# An antibody Fv against an archaeal dITP/XTP pyrophosphatase

The target is an archaeal dITP/XTP pyrophosphatase, an enzyme that clears noncanonical purine nucleotides from the cell. The site combines a helical stretch, the strand that follows it and the protein's N-terminal segment.

Target sequence: MSHANYGKSLIFVTGNPGKAWEVALLLRPFGIGIIPKKLDLIEIQSDNLEEIVRHKAQQAAKILKQPLVVEDSGLFIRALKGFPGPFSSYVLRTIGCSGILKLMEGVHDRAAEFRAVVAFIDPQLHDPVLFHGCVSGQIALQEGARIAGFGFDPIFIPEGFTKPFSEMSTEEKNRVSHRARAFTAFAQWFLQRRTT

Starting Fv: VH: QVQLQQSGPELVKPGASVKISCKASGYTFTDSFISWVKQRPGEGPEWIGRIYPKLDIISSTGKFKDKATLTADKSSNTAYIHLSSLTSEDSAVYFCARESFTAAADYWGQGTTLTVSS VL: DIQMTQSPASLSASVGEAVTITCRLSENVIDFLAWYQQKQGKSPQLLVYRASKLAEGVPSRFSGSGSGTQFSLKINSLQPEDFGTYYCQHDLSVPATFGGGTKLEIK

Co-folded model of the target and the binder:
Amino acid sequence: MSHANYGKSLIFVTGNPGKAWEVALLLRPFGIGIIPKKLDLIEIQSDNLEEIVRHKAQQAAKILKQPLVVEDSGLFIRALKGFPGPFSSYVLRTIGCSGILKLMEGVHDRAAEFRAVVAFIDPQLHDPVLFHGCVSGQIALQEGARIAGFGFDPIFIPEGFTKPFSEMSTEEKNRVSHRARAFTAFAQWFLQRRTT
Amino acid sequence: QVQLQQSGPELVKPGASVKISCKASGYTFTDSFISWVKQRPGEGPEWIGRIYPKLDIISSTGKFKDKATLTADKSSNTAYIHLSSLTSEDSAVYFCARESFTAAADYWGQGTTLTVSS
Amino acid sequence: DIQMTQSPASLSASVGEAVTITCRLSENVIDFLAWYQQKQGKSPQLLVYRASKLAEGVPSRFSGSGSGTQFSLKINSLQPEDFGTYYCQHDLSVPATFGGGTKLEIK
């Protein structure tokens, strides 16, 4: 079934250029355009990505008063009991990929997953609508090349692959990533509500 | 080599319909978009829309919603634009172009001149 | 729709001079901006994509710059074949709008 997009662009509130780039490419085949907007939002501290993303969506909607999406994501390492999890941005800024690899020295259980939660909010709705995605994989033994990607991509090898996200093109990553799965669920829901 | 070959010029009366073709060769047809652009004499290009042949997903402007229908035939590597209820405002050159997901239109058809006259 | 303002609308210059054309947008398009050259009676030809990347076969005297809402195309040391009309286009959202154009003429 053909889906036409008649001149609409969806606001994506993010300060992360890597996320904006990935989402723009991901949504193009669905005919959904984005306009990235950076806002100075208070980001609550929580163990729960859903709680963080709901708060972010509600805060952004109060400022922009237009339909929008937000996303929050994290790397969850099993041997580290889910660390860094929702605090992935902070951990990246402080100890980085090399810090995570040091914590993982001598650890046999290298299982990890990336998780993402996308929230869509329309100012006419009471609550945001949430969409989830995850991808399982392993923490690499060393940092991969930084051909593409961002964040912890150099140390995460998705299940079924022999190279980390950072050695994949954006198109390759978007076929399997947590963010792609969450935004694909959003896109399918969004198009179904707007189909003519 | 990448090539987009468009159908020839059309001279039609108001109220008629026309279908312009764009045959692609030299690349995998389903790996890219085909976009359509209208250009009236003395004016700049105007984007009509694009089709992703692999999934048959179409993006277009609302201005062309009731005017233009985009289709693709994967078996012949051909994209089409169907223009209906033609008026003199539809007289223009129509271009097809290949677009990648990450770049702009890097290969263009030669253009098809449509003349609508009474 | 993203509003695009291309300037100047026309420009006269001599062979060997440098020129700069600008494109301003009402919304942030990251680097999803392209520049095209169009000769009278011909299809547009891609010069620059993703704001600053030269298309294959484009001479190095062309360069693109900018991000977000303001972009420029510079042509160093104009050649006779550079005269024509130049267009910017964004492709972040629908519709993928073109700028109004800049006609570059020989002085």
């Amino acid at each position: 079934m053909s889906h036409a997009n008649y001149g609409k662009s969806l606001i994506f509130v993010t300060g992360n250029p890597g996320k904006a780039w990935e989402v723009a490419l991901l949504l193009r085949p669905f005919g959904i355009g984005i306009i990235p907007k950076k806002l100075d939002l208070i980001e609550i501290q929580s163990d729960n990505l859903e709680e963080i993303v709901r708060h972010k969506a509600q805060q952004a909607a109060k400022i922009l008063k237009q339909p929008l999406v937000v996303e929050d994501s994290g790397l969850f390492i099993r041997a580290l009991k889910g660390f860094p999890g929702p605090f992935s941005s902070y951990v990246l800024r402080t100890i980085g990929c090399s810090g995570i690899l040091k914590l993982m020295e001598g650890v046999h259980d290298r299982a990890a997953e990336f998780r993402a939660v996308v929230a869509f909010i329309d100012p006419q709705l009471h609550d945001p609508v949430l969409f989830h995605g995850c991808v399982s994989g392993q923490i690499a033994l060393q940092e991969g090349a930084r051909i593409a990607g961002f964040g912890f991509d150099p140390i995460f090898i998705p299940e079924g692959f022999t190279k980390p996200f950072s050695e994949m093109s954006t198109e390759e990553k978007n076929r399997v990533s947590h963010r792609a799965r969450a935004f694909t669920a959003f896109a399918q829901w969004f198009l179904q509500r707007r189909t003519t | 080599q990448v090539q987009l070959q468009q159908s020839g010029p059309e001279l039609v009366k108001p109220g008629a319909s026309v279908k312009i073709s764009c045959k692609a060769s030299g690349y995998t047809f389903t790996d890219s978009f085909i976009s359509w652009v209208k250009q009236r004499p003395g004016e700049g290009p105007e984007w009509i829309g694009r089709i992703y042949p692999k999934l048959d997903i179409i993006s277009s402007t609302g201005k062309f919603k009731d005017k233009a229908t985009l289709t693709a035939d994967k078996s012949s590597n051909t994209a089409y634009i169907h223009l209906s209820s033609l008026t003199s405002e539809d007289s223009a050159v129509y271009f097809c172009a290949r677009e990648s997901f990450t770049a702009a239109a890097d290969y263009w058809g030669q253009g098809t001149t449509l003349t609508v006259s009474s | 729709d993203i509003q695009m303002t291309q300037s100047p609308a026309s420009l006269s210059a001599s062979v060997g001079e440098a020129v700069t054309i600008t494109c301003r947008l009402s919304e942030n398009v990251i680097d999803f901006l392209a520049w095209y050259q169009q000769k009278q009676g011909k299809s547009p030809q891609l010069l620059v994509y993703r704001a600053s990347k030269l298309a294959e076969g484009v001479p190095s005297r062309f360069s693109g710059s900018g991000s977000g809402t303001q972009f420029s195309l510079k042509i160093n040391s104009l050649q006779p074949e550079d005269f024509g009309t130049y267009y910017c286009q964004h492709d972040l959202s629908v519709p993928a709008t073109f700028g109004g154009g800049t006609k570059l003429e020989i002085k």

The prefixes H: and L: mark the binder's heavy and light chains, and unprefixed residues belong to the target. Numbering runs sequentially along each chain, without an antibody numbering scheme. All structures and binding effects here come from a prediction model, not from laboratory measurement. Each trial modifies the best design so far, called the baseline.

## The CDR3 loops and their neighbors

Trial 1 makes H:A103L and L:L92A, and predicted binding deteriorates sharply. In the baseline, H:Ala103 only grazes Arg28, while L:Leu92 rests against Ile34. The variant has no reliable docked structure, so its contacts are unknown. Added bulk near Arg28 or lost hydrophobic contact with the strand could be responsible.

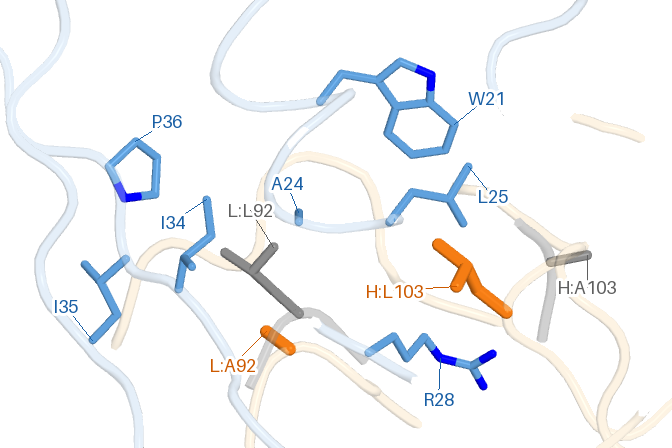
L:L92A and H:A103L near Arg28, Ile34 and Pro36, with old side chains gray, new ones orange and target residues blue. Dashes in these pictures mark polar contacts in a single prediction; only those that persist from model to model count as bonds in the text.

If H:I58V, H:E99M and H:F101L are introduced, as in trial 2, binding is expected to improve. H:Ile58 merely brushes the N-terminal segment, whereas H:Val58 forms backbone-to-backbone hydrogen bonds with His3 and Asn5. H:Leu101 keeps the backbone hydrogen bond to Arg28 and adds packing on Pro29, and H:Thr102 now meets Glu171. These gains may outweigh the salt bridge to Arg28 that disappears with H:Glu99. All three substitutions enter the baseline.

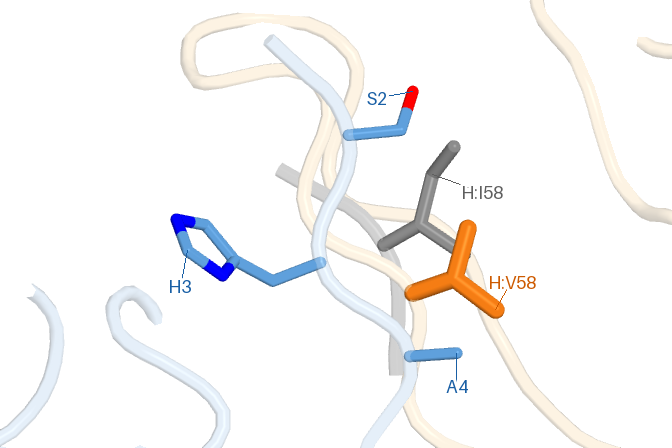
H:I58V beside Ser2, His3 and Ala4.

Trial 3 assesses H:L101V with L:L92W, and modelled binding is far weaker than the baseline's. The leucines being replaced pack on Pro29 (H:Leu101) and on Ile34 and Pro36 (L:Leu92). The model cannot place this variant with confidence. Valine may fall short of Pro29, or tryptophan may crowd the strand.

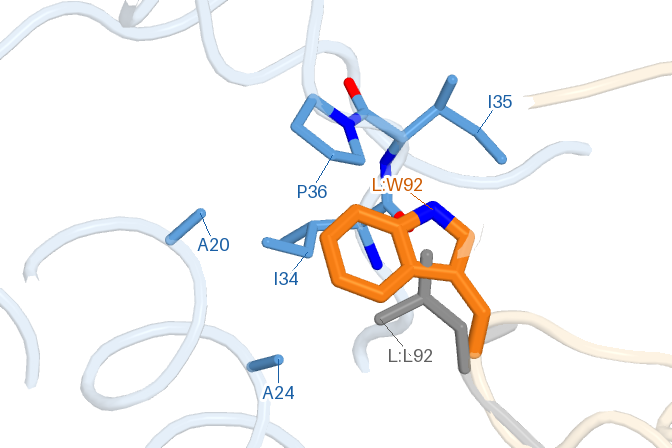
L:L92W near Ile34, Ile35 and Pro36, overlaid on the baseline pose.

As a result of H:Y52V, H:L101F and L:D91G in trial 4, much predicted affinity is lost, and no dependable complex emerges. The substitutions remove a tyrosine ring from Pro29 and the salt bridge between L:Asp91 and Arg28. The starting design docks with H:Phe101, so the other two changes are the likelier causes.

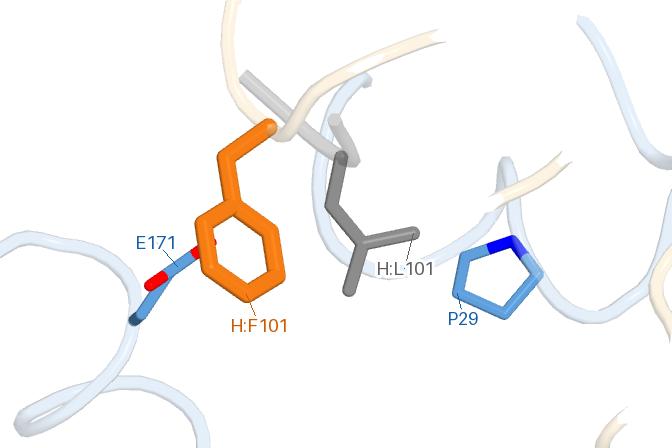
H:L101F near Pro29 and Glu171, overlaid on the baseline pose.

## The helix from Trp21 to Pro29

Evaluating L:R50K, L:D91E and L:L92E in trial 5 suggests much poorer binding, with the docking left uncertain. Two changes preserve charge but alter shape: lysine lacks the flat guanidinium group of L:Arg50, which lies against Trp21, and glutamate lengthens the acid that pairs with Arg28. The third puts a charge where leucine covers Ile34 and Pro36, which is plausibly costly.

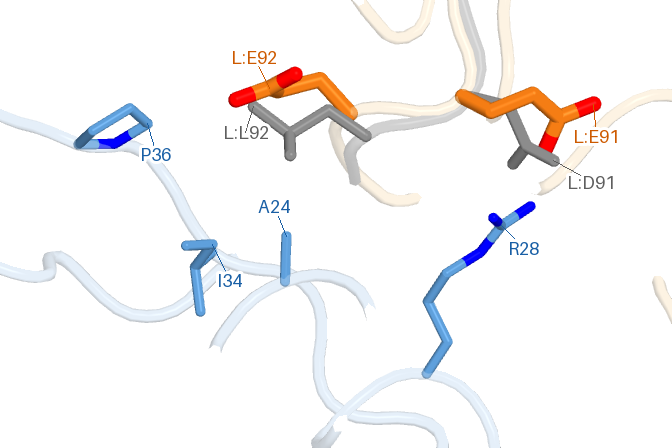
L:L92E and L:D91E near Arg28, Ile34 and Pro36, overlaid on the baseline pose.

Trial 6 pairs H:Y52H with L:D31T, and computed binding falls steeply. In the baseline, H:Tyr52 contacts Pro29 and L:Asp31 contacts Trp21. Aromatic rings stack well against proline, and the smaller, more polar histidine may be a poor stand-in. Without a trustworthy structure, its effect cannot be separated from the threonine's.

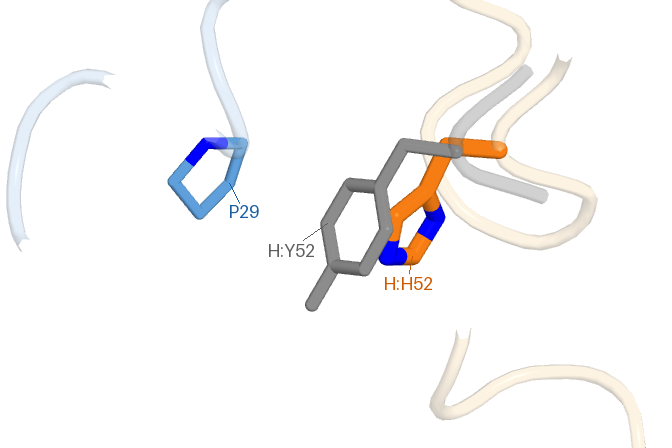
H:Y52H beside Pro29.

With H:M99D and L:F32W introduced in trial 7, binding is predicted to improve greatly. L:Phe32 packs on Trp21, Ala24, Leu25 and Arg28, while L:Trp32 packs on just Leu25 and Arg28. H:Asp99, like the methionine, has only marginal contact with Arg28, though H:Ser100 gains a backbone hydrogen bond to it. The contacts do not explain so large a gain, although extra negative charge near the arginine may help. Both substitutions are carried forward.

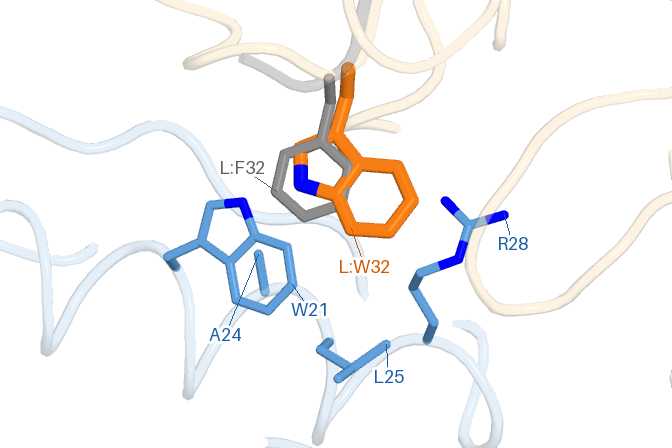
L:F32W facing Trp21, Ala24, Leu25 and Arg28.

## The strand and the N-terminal segment

Trial 8 examines the L:I30L and L:V94I variant, whose modelled binding is stronger than the baseline's. L:Leu30 touches Ala20, Trp21 and Pro36 just as isoleucine does, and L:Ile94 preserves valine's backbone hydrogen bond to Ser9. Since the partners are unchanged, a snugger hydrophobic fit is only a guess at the cause. The pair joins the baseline.

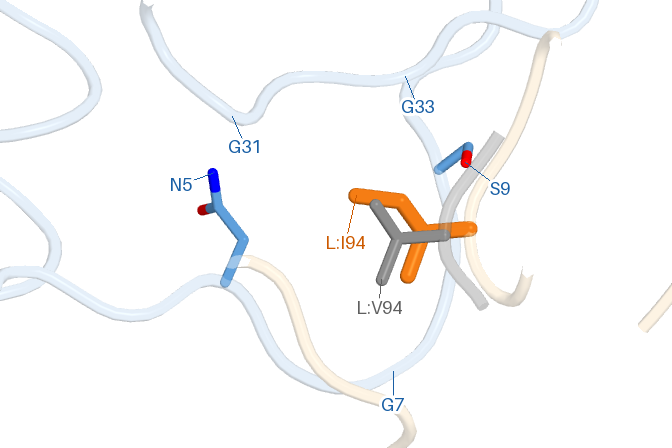
L:V94I near Ser9, Gly31 and Gly33.

Following H:D56N and H:I57V in trial 9, predicted affinity is essentially neither gained nor lost. H:Asn56 trades aspartate's hydrogen bond to Ser2 for packing there and a backbone-to-backbone bond with His3. H:Val57 still reaches Phe30. Elsewhere, H:Ser60 gains a backbone bond with Gly7, and L:Trp32 loses its packing on Leu25. These shifts may cancel, and the baseline stays as it is.

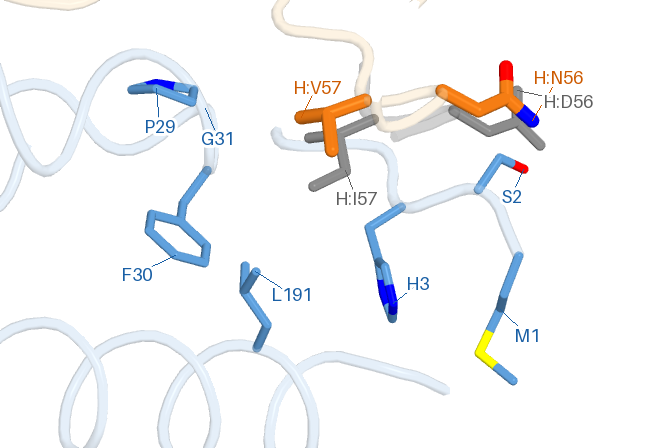
H:I57V and H:D56N near Ser2, His3 and Phe30.

For trial 10, modelling H:S59F, L:N28S and L:L30G suggests far poorer binding, and yields no convincing arrangement. H:Ser59 sits at the fringe of Asn5 and Gly31, where phenylalanine may not fit, and L:Asn28 only skims Pro36. Glycine removes the side chain that spans Ala20, Trp21 and Pro36, the most obvious loss of the three.

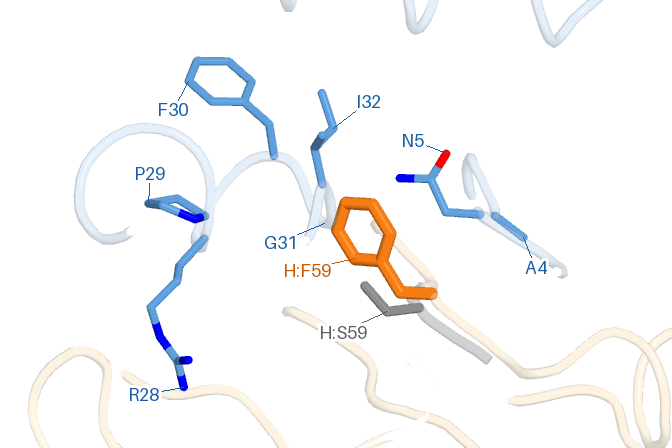
H:S59F near Asn5, Arg28 and Gly31, overlaid on the baseline pose.

Trial 11 brings in L:N28R, L:L30F and L:S93D, and expected binding deteriorates severely. Charges replace two neutral residues that lightly touch the target, L:Asn28 at Pro36 and L:Ser93 along Ser9 and Gly33 to Ile35. A rigid ring also replaces the leucine between helix and strand. The binding mode is unresolved, so either charge or crowding could be at fault.

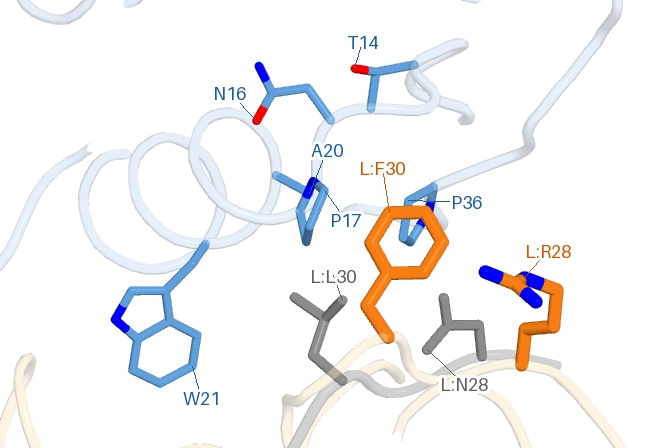
L:L30F and L:N28R near Ala20, Trp21 and Pro36.

If H:D56E, L:L30Y and L:L92D are introduced, as in trial 12, binding is predicted to weaken greatly, again without a credible complex. Glutamate lengthens the residue that hydrogen-bonds to Ser2, and tyrosine enlarges the one beside Trp21. Aspartate displaces L:Leu92, which packs on Ile34 and Pro36 and shares a backbone bond with Ile34. Those nonpolar side chains offer a carboxylate little in exchange for the water it would shed.

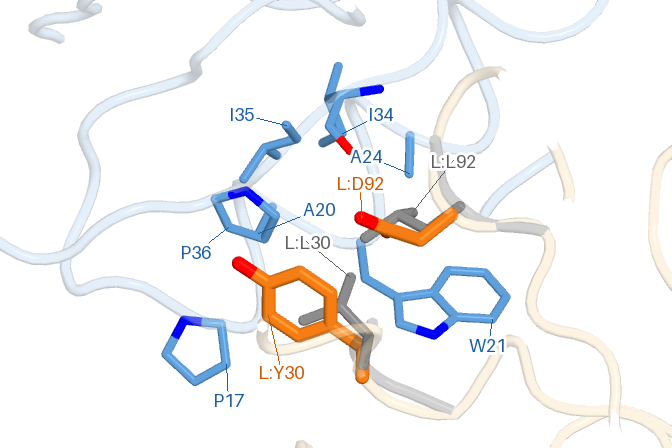
L:L30Y and L:L92D near Trp21, Ile34 and Pro36, overlaid on the baseline pose.

## Around Arg28 and Pro29

In trial 13 the variant is H:Y52W with H:L101W, and its computed binding is weaker than the baseline's. Both tryptophans keep contact with Pro29, but position H:101 loses its backbone hydrogen bond to Arg28, and H:Leu55 slips off Pro29. A new salt bridge from H:Asp99 to Arg28 and packing of L:Trp32 on Ala24 do not compensate. Two large rings may be too much around one proline.

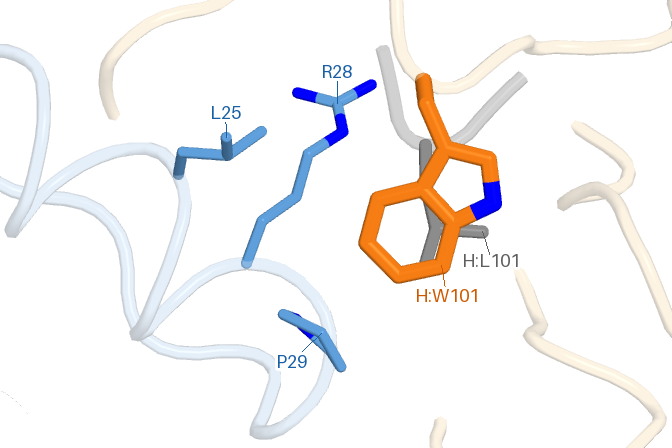
H:L101W near Leu25, Arg28 and Pro29.

As a result of H:R50D, H:D56N and L:S93A in trial 14, predicted affinity is gained. H:Arg50 holds a positive charge close to Arg28, and H:Asp50 turns that repulsion into a salt bridge. H:Ser59 gains a hydrogen bond to Arg28 too. H:Leu101 gives up its Pro29 contact and its backbone bond to Arg28, packing on Leu25 and Arg28 instead, while L:Trp32 stops packing on Arg28. H:Asn56 rests on Ser2 without the former hydrogen bond, and L:Ala93 remains peripheral. The charge reversal is the likeliest contributor, though it is never tested alone. All three substitutions are kept.

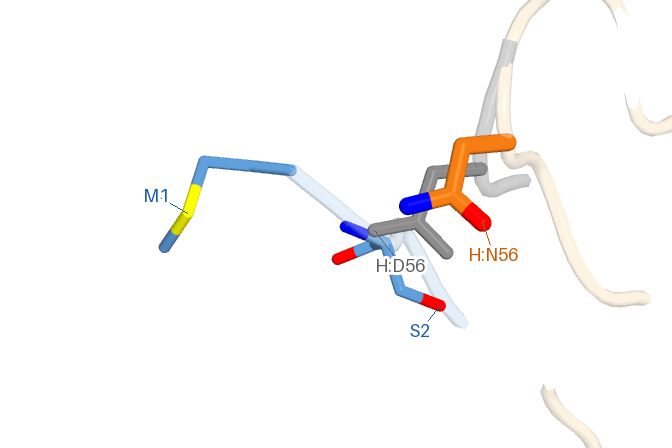
H:D56N beside Met1 and Ser2.

## The whole interface

The trial 14 design is the best overall, with a confidently modelled interface and far better predicted binding than the start. It carries H:R50D, H:D56N, H:I58V, H:E99D, H:F101L, L:I30L, L:F32W, L:S93A and L:V94I.

Final Fv: VH: QVQLQQSGPELVKPGASVKISCKASGYTFTDSFISWVKQRPGEGPEWIGDIYPKLNIVSSTGKFKDKATLTADKSSNTAYIHLSSLTSEDSAVYFCARDSLTAAADYWGQGTTLTVSS VL: DIQMTQSPASLSASVGEAVTITCRLSENVLDWLAWYQQKQGKSPQLLVYRASKLAEGVPSRFSGSGSGTQFSLKINSLQPEDFGTYYCQHDLAIPATFGGGTKLEIK

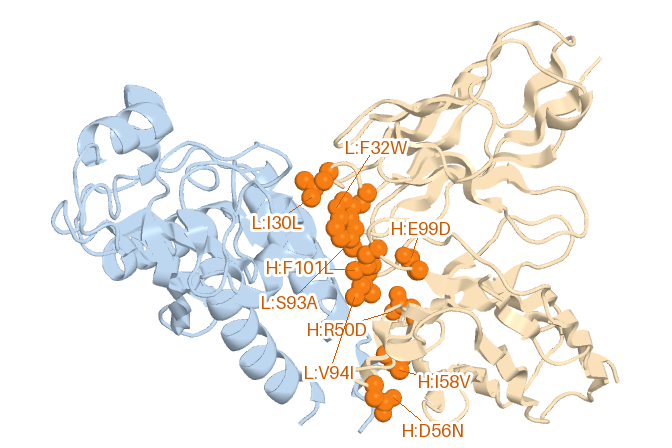
The final complex, with the target pale blue, the binder pale orange and side chains that differ from the start as orange spheres.

Because every trial combines substitutions, the preferences at individual positions remain inferences. Around Arg28, the predictions favor short acidic side chains at H:50, H:99 and L:91, with H:Ser59 as a hydrogen-bond partner. The helix's nonpolar face suits leucine at H:101 and tryptophan at L:32, with H:Phe33 and H:Tyr52 against Pro29 and aliphatic residues at H:55 and H:57 against Phe30. L:Asp31 and L:Arg50 help enclose Trp21.

Along the strand, the predictions favor medium-sized aliphatic side chains at L:30, L:92 and L:94, and L:Glu27 stays paired with Lys37. The N-terminal segment is held largely through the backbone of H:Val58 and H:Ser60.

The modelled outcomes argue against positive charge beside Arg28, glycine or aromatic rings at L:30, and paired tryptophans at Pro29. They also discourage replacing H:Tyr52 or L:Asp91, or putting a much smaller, much larger or acidic residue in place of L:Leu92.